The target was a TfoX N-terminal domain-containing protein from Saprospirales.

Target sequence: MAFSPDYLEFVLEQLEGFGPITHKKMFGGVGFYKDGLMFGGLMNGILHFKVDDQTRPEFIRRGMEPFAHGKTPKKLPTYYQVPVEIIEDRDELTAWAEKAYAAALTGKKK

Starting antibody Fv, numbered sequentially along each chain: VH: QVQLVQSGPEVKKPGASVKVSCKASGYRFRLYTVSWVRQAPGQGLEWLGWIYPKRGTTNYAQKFQGRVTMTTDTSTSTASMELRSLRSDDTAVYYCARGFHYGYSPSGGISLFVLNPWGQGTLVTVSS VL: DIQMTQSPVSLSASVGDRVTITCRASQSIGRALNWYQQKPGRAPKLLIYYASRLYTGGPSRFSGRGSETEFSLTISSLQPEDFATYYCQQGYSSSLTFGQGTKLEIK

The two are predicted to dock like this:
Amino acid sequence: MAFSPDYLEFVLEQLEGFGPITHKKMFGGVGFYKDGLMFGGLMNGILHFKVDDQTRPEFIRRGMEPFAHGKTPKKLPTYYQVPVEIIEDRDELTAWAEKAYAAALTGKKK
Amino acid sequence: QVQLVQSGPEVKKPGASVKVSCKASGYRFRLYTVSWVRQAPGQGLEWLGWIYPKRGTTNYAQKFQGRVTMTTDTSTSTASMELRSLRSDDTAVYYCARGFHYGYSPSGGISLFVLNPWGQGTLVTVSS
Amino acid sequence: DIQMTQSPVSLSASVGDRVTITCRASQSIGRALNWYQQKPGRAPKLLIYYASRLYTGGPSRFSGRGSETEFSLTISSLQPEDFATYYCQQGYSSSLTFGQGTKLEIK
Repeated sequence: MAFSPDYLEFVLEQLEGFGPITHKKMFGGVGFYKDGLMFGGLMNGILHFKVDDQTRPEFIRRGMEPFAHGKTPKKLPTYYQVPVEIIEDRDELTAWAEKAYAAALTGKKK
Repeated sequence: QVQLVQSGPEVKKPGASVKVSCKASGYRFRLYTVSWVRQAPGQGLEWLGWIYPKRGTTNYAQKFQGRVTMTTDTSTSTASMELRSLRSDDTAVYYCARGFHYGYSPSGGISLFVLNPWGQGTLVTVSS
Repeated sequence: DIQMTQSPVSLSASVGDRVTITCRASQSIGRALNWYQQKPGRAPKLLIYYASRLYTGGPSRFSGRGSETEFSLTISSLQPEDFATYYCQQGYSSSLTFGQGTKLEIK
């Protein structure tokens, strides 16, 4: 599936408060990077953020679906869909992106 | 807070035109569509179209093609809808609503749209 | 256009009842289905988006389910403030359409 250029532009503008990020096309989507570290992306047309064991429960509590690539994974998913309420609120989106970046840092050290 | 405030009620004769305005506040106006939806007395909701302020693009429901014009003024964060050649069955409450994109279809279709929030509505009465 | 058909058109129920309202799409729309609540004299209010996601501030007694062509809205225990008209709306197509509405009345 291809991403929507208009939606990509929208998400990048909503993320302006998070500071400088880069993005790269991926198979079936777009990856978002800060300081070379992937913290999120557009996956199957929907914004996803990286999670760790500390942040995953909030996504689950809100009923957000994980990104599942291929057949049943052996590990817990590390990317979850971002709630619409967060996407539309730039300050909240920034706060959630900071947690996603922190989760990406934690994964790098393992 | 996100808010849409509409212009006041209108009384028109058949054949006239009406322009309803919708002033937005509390969000980046250029980044969201504005939809117009009407509700005739005792009836359901009927979508007329949307406008995307960033690109100035519109999409009108087929029923209203040729009779409706939607515009925006980003300097005042105001959307307007003009309905021409009014008939008595155009009597309705007209709502504006912000269209929020939360993604696009997994199959690669159009952007997923939800309408939130809505304006308070503008009664347009068309009577001979 | 994608046609949305709601059932029932109207429903009488008592406080405390569990009710379910259905919405059928004329073609598959994935999960691109939203629910709105409208009280008399007021604008519609977003209740559920993407078939099953309760919008912030909505009561937890509301739930949505479904995909493709068949969707439902369930209220687990009716409260007095829930008597209203409910509309489904598909957001799959760039030309949005609503169901005809379901009026929920006090029995």

All structures, and all verdicts on whether a mutation helped or hurt binding, came from computation rather than measurement.

The first candidate combined heavy Y32W and R98K. Y32 had rested against target F10, and R98 had formed a salt bridge with target E88. The model suggested that the pair left affinity far lower than before. W32 kept F10 and reached E88, but K98 only grazed that glutamate. The shorter lysine probably could not replace arginine's bridge, although the bulky tryptophan may have shared the blame.

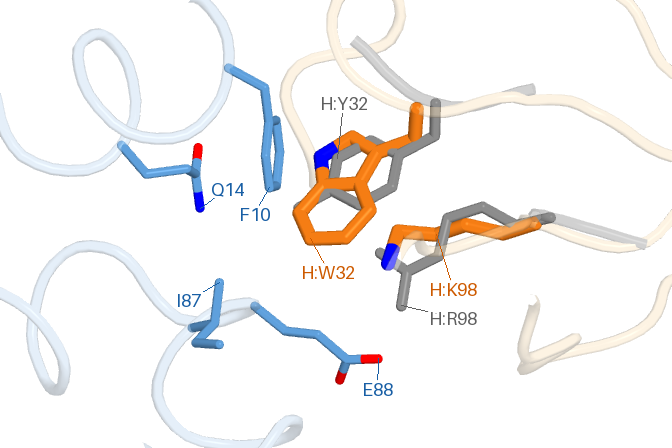
Heavy Y32W and R98K near target F10, Q14, I87 and E88, with old side chains gray, new ones orange and target residues blue. The close-ups each come from a single predicted structure, whose polar contacts are dashed; the text counts only contacts that most of the models share.

Next came heavy R28G and S111Y with light R53E. R28 had bridged to target E13 and E16, S111 had no lasting contact, and R53 had touched target M64 and hydrogen-bonded to Q81. In this variant, predicted binding was far weaker than in the running best. No reliable pose emerged, so new contacts could not be read. Removing arginines and adding an acid plausibly suited this acidic surface poorly.

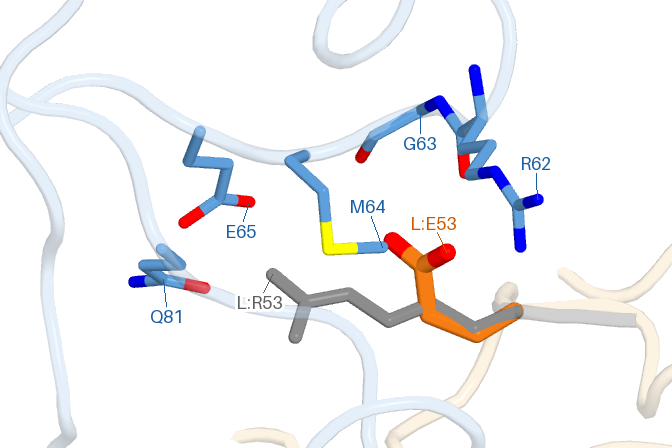
Light R53E, overlaid on the earlier design's pose, beside target R62, G63, M64, E65 and Q81.

Heavy G103R was paired with light R31K. G103 had skimmed target Y7, G45 and I46, while R31 had bridged to target E65. With these mutations, the antibody was predicted to be a much looser partner. K31 kept its bridge and R103 made only glancing contact, while heavy K54 and R55 lost bridges to target E13 and E9, respectively. Replacing a flexible glycine may have strained the loop, but neither mutation was tested alone.

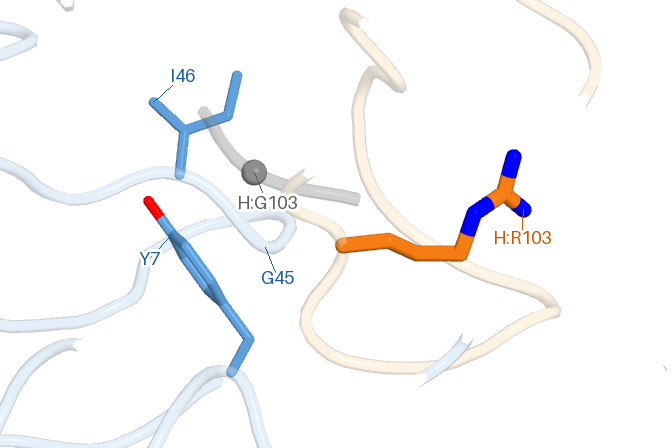
Heavy G103R beside target Y7, G45 and I46.

Heavy L31Y altered a leucine lying against target F10 and E13. The model suggested that it lowered affinity. Y31 kept both neighbors and added a hydrogen bond to E13, but heavy R28, K54 and R55 lost salt bridges to target E16, E13 and E9, respectively. The larger ring seemed to disturb the surrounding charge pairs, costing more than its hydrogen bond earned.

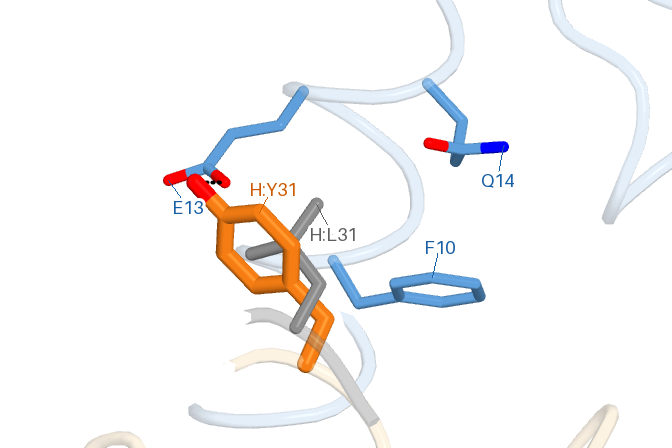
Heavy L31Y beside target F10, E13 and Q14.

Heavy S107V changed a CDR-H3 serine with no persistent hold on the target. In this variant, modelled binding was weaker than in the running best. The valine found no partner either, and heavy Y104 lost contact with target Y7. A branched side chain may have shifted the loop, though the contacts offered little explanation.

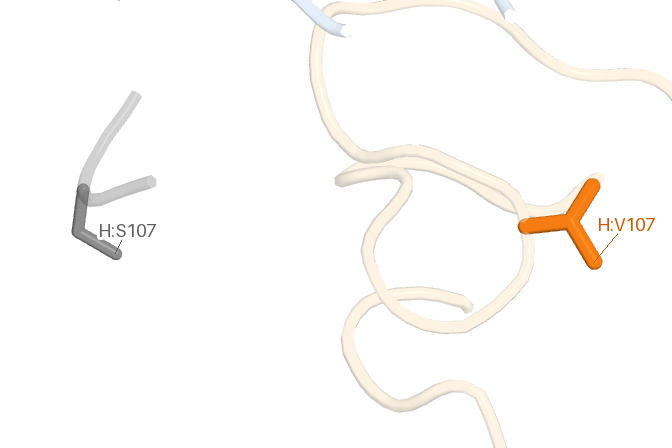
Heavy S107V, with the old binder overlaid on the new pose and no target residue close enough to draw.

Light Y49I replaced a framework tyrosine that had leaned on target V84 and hydrogen-bonded to its backbone and to E85. The result was a looser predicted partner. I49 still touched V84 but, lacking a hydroxyl, lost the hydrogen bonds, and several heavy-chain contacts rearranged. This site apparently needed polar anchoring as well as hydrophobic bulk.

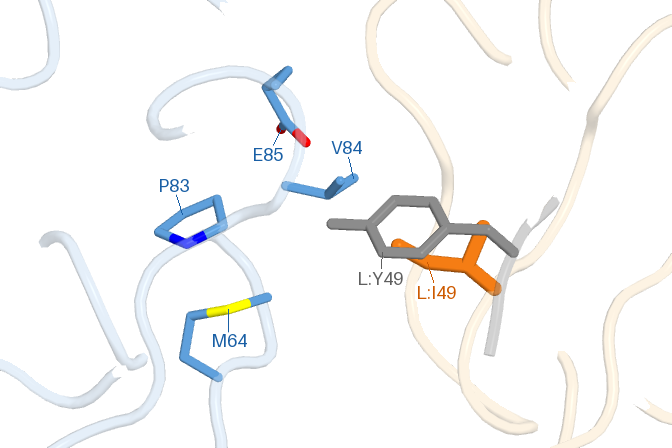
Light Y49I beside target M64, P83, V84 and E85.

Heavy V114I lengthened a CDR-H3 residue that had no consistent target contact. The model put affinity higher than before. I114 just brushed target V84, while heavy Y102 gained contact with target I46 and a hydrogen bond to the V82 backbone, and heavy Y32 bonded to target Q14. The extra carbon probably helped indirectly, by settling the loop against the hydrophobic patch. This candidate became the running best.

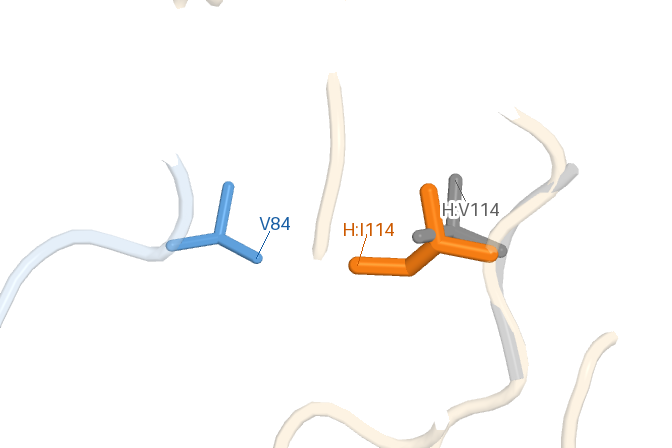
Heavy V114I beside target V84.

Heavy Y102S followed. The tyrosine had nestled among target I46, V82, V84 and I87, hydrogen-bonding to the V82 backbone. In the serine variant, computed binding was weaker than in the running best. S102 merely grazed target Y7 and G45, and heavy Y104 lost its backbone hydrogen bond to G45. Serine was presumably too small to cover the patch or brace the loop.

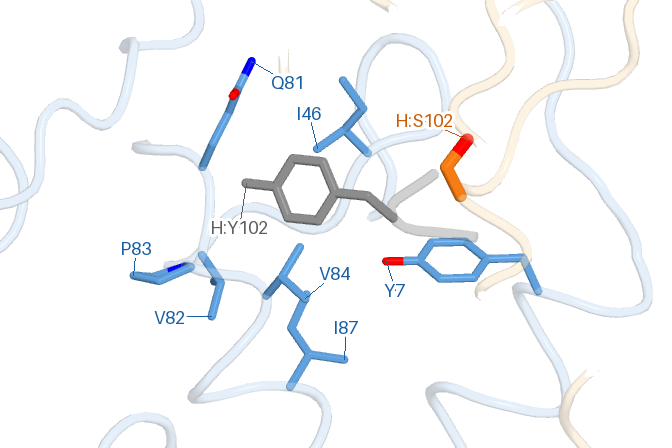
Heavy Y102S near target Y7, I46, Q81, V82, P83, V84 and I87.

Heavy Y32F, Y102F and Y104F each removed a hydroxyl. Y32 had touched target F10 and bonded to Q14, Y102 had occupied the patch just described, and Y104 had lain along target F3, S4, Y7 and G45. Together they made the antibody a tighter predicted partner. F32 contacted F10, Q14 and E88. F102 gave up the V82 bond but kept I46, V84 and I87, and F104 retained the backbone bond to G45. The rings seemed to matter more than their hydroxyls, though no single mutation could be credited. All three were carried forward.

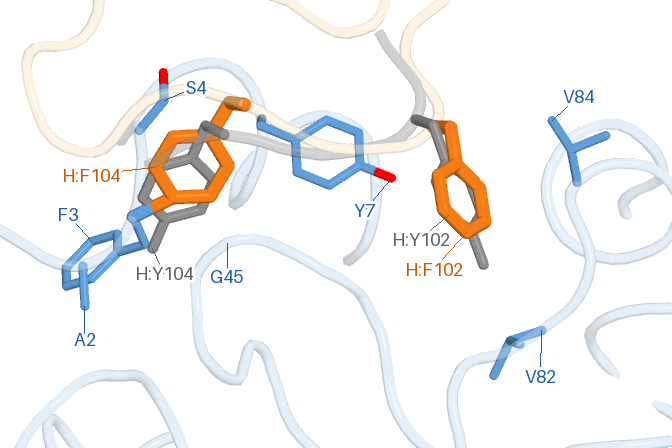
Heavy Y102F and Y104F near target A2, F3, S4, Y7, G45, V82 and V84.

Another candidate joined heavy L31K and N116E. L31 had sat against target F10 and E13, and N116 had hydrogen-bonded to target E88. The model suggested a steep fall in affinity. K31 bridged to E13 but left F10, heavy R28 and R30 lost bridges to target E16 and E13, respectively, and E116 lost hold of the target. The lysine may simply have competed with its neighbors, while the glutamate was probably repelled by E88.

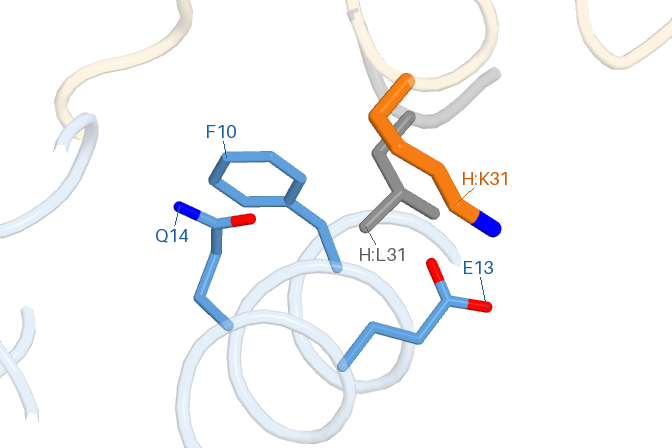
Heavy L31K beside target F10, E13 and Q14.

Heavy F102R put a charge where the ring had met target I46, V84 and I87. In this variant, predicted binding was far weaker than in the running best. R102 kept I46 and V84 and hydrogen-bonded to target Q81, but lost I87, and light Y49 and Y55 each loosened their grip on V84. Despite the target's many acids, this nonpolar patch was likely a costly place to bury a charge.

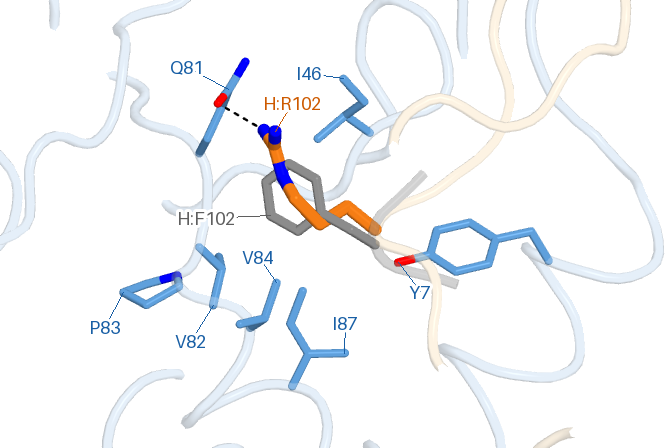
Heavy F102R near target Y7, I46, Q81, V82, P83, V84 and I87.

Heavy K54N came with light Y55F. K54 had bridged to target E9 and E13, while Y55 had rested on target V84, E85 and E88, hydrogen-bonding to the last. This antibody was expected to be a looser partner. N54 scarcely reached E9, and F55 stayed on V84 and E85 but lost E88. Each mutation removed a polar link to glutamate, so either could have accounted for the decline.

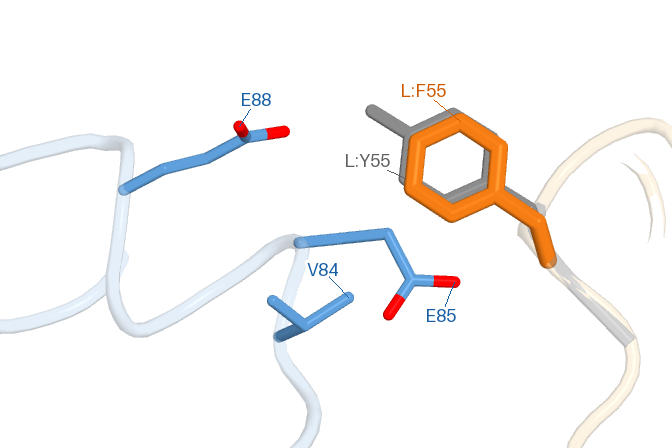
Light Y55F beside target V84, E85 and E88.

Heavy F100L was combined with F102Y, which restored the original tyrosine. F100 had contacted target V84 and E88, and F102 had covered target I46, V84 and I87. The model suggested that the pair raised affinity. L100 kept the same partners, while Y102 added target P83 and regained the V82 backbone bond. A smaller neighbor may have let the tyrosine seat better, but the effects were not separated. Both mutations entered the running best.

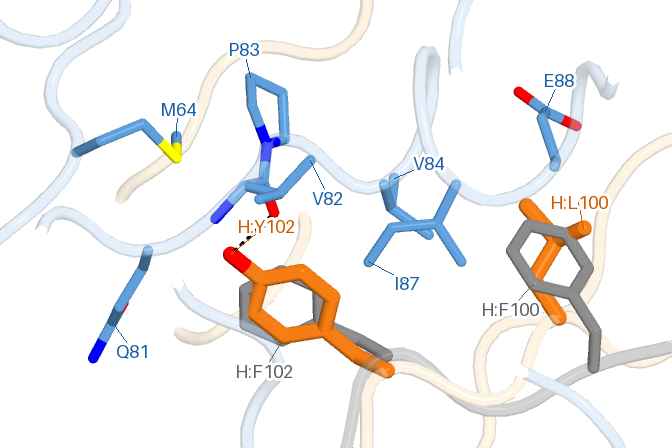
Heavy F102Y and F100L near target M64, Q81, V82, P83, V84, I87 and E88.

Heavy F104L was tried with light Y50L and Y55W. F104 had lain along target F3, S4, Y7 and G45, Y50 had touched target I46, and Y55 had bonded to target E88. In this variant, modelled binding was far weaker than in the running best. L104 made backbone bonds to S4 and G45 but lost F3 and Y7, L50 fell away from I46, and W55 lost the E88 bond. Reduced aromatic coverage and the missing hydroxyl were both plausible causes.

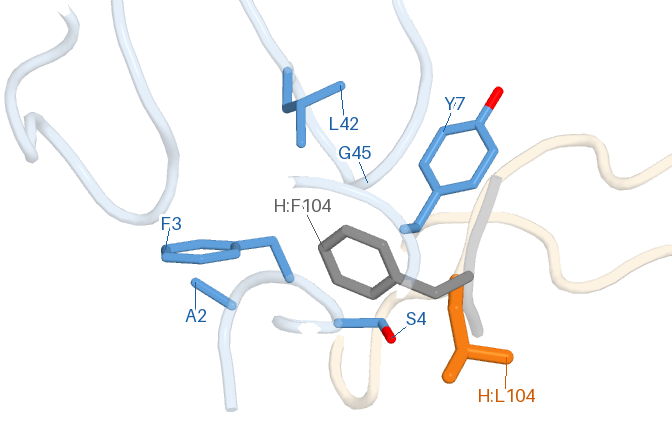
Heavy F104L near target A2, F3, S4, Y7, L42 and G45.

The best design overall carried heavy Y32F, F100L, Y104F and V114I, with Y102 restored and the light chain unchanged. It had a confidently modelled interface and was predicted to bind far better than the start.

Final sequence: VH: QVQLVQSGPEVKKPGASVKVSCKASGYRFRLFTVSWVRQAPGQGLEWLGWIYPKRGTTNYAQKFQGRVTMTTDTSTSTASMELRSLRSDDTAVYYCARGLHYGFSPSGGISLFILNPWGQGTLVTVSS VL: DIQMTQSPVSLSASVGDRVTITCRASQSIGRALNWYQQKPGRAPKLLIYYASRLYTGGPSRFSGRGSETEFSLTISSLQPEDFATYYCQQGYSSSLTFGQGTKLEIK

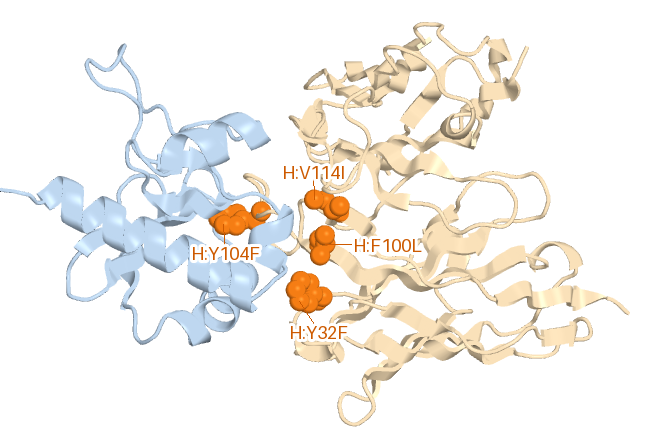
The final complex, with the target pale blue, the binder pale orange and side chains that differ from the start as orange spheres.

The predictions favored a hydrophobic center ringed by partners for the target's acids. Target I46, V84 and I87 preferred an uncharged aromatic ring at heavy 102, supported by leucine at heavy 100 and isoleucine at heavy 114. Phenylalanine at heavy 104 suited target F3 and Y7, while heavy L31 and F32 covered target F10, and light Y50 met target I46.

Around that center, the favored designs kept heavy R28, R30, K54 and R55 facing target D6, E9, E13 and E16, heavy R98 facing target E88, and light R31 and R53 near target E65. They also kept the hydroxyls of light Y49 and Y55 for target V84, E85 and E88. The predictions argued against a small or charged residue at heavy 102, a larger ring at heavy 31 and valine at heavy 107. Less directly, they discouraged stripping positive charges or adding acids near the target's glutamates. A new hydrogen bond or salt bridge was not enough when established contacts were lost along the way.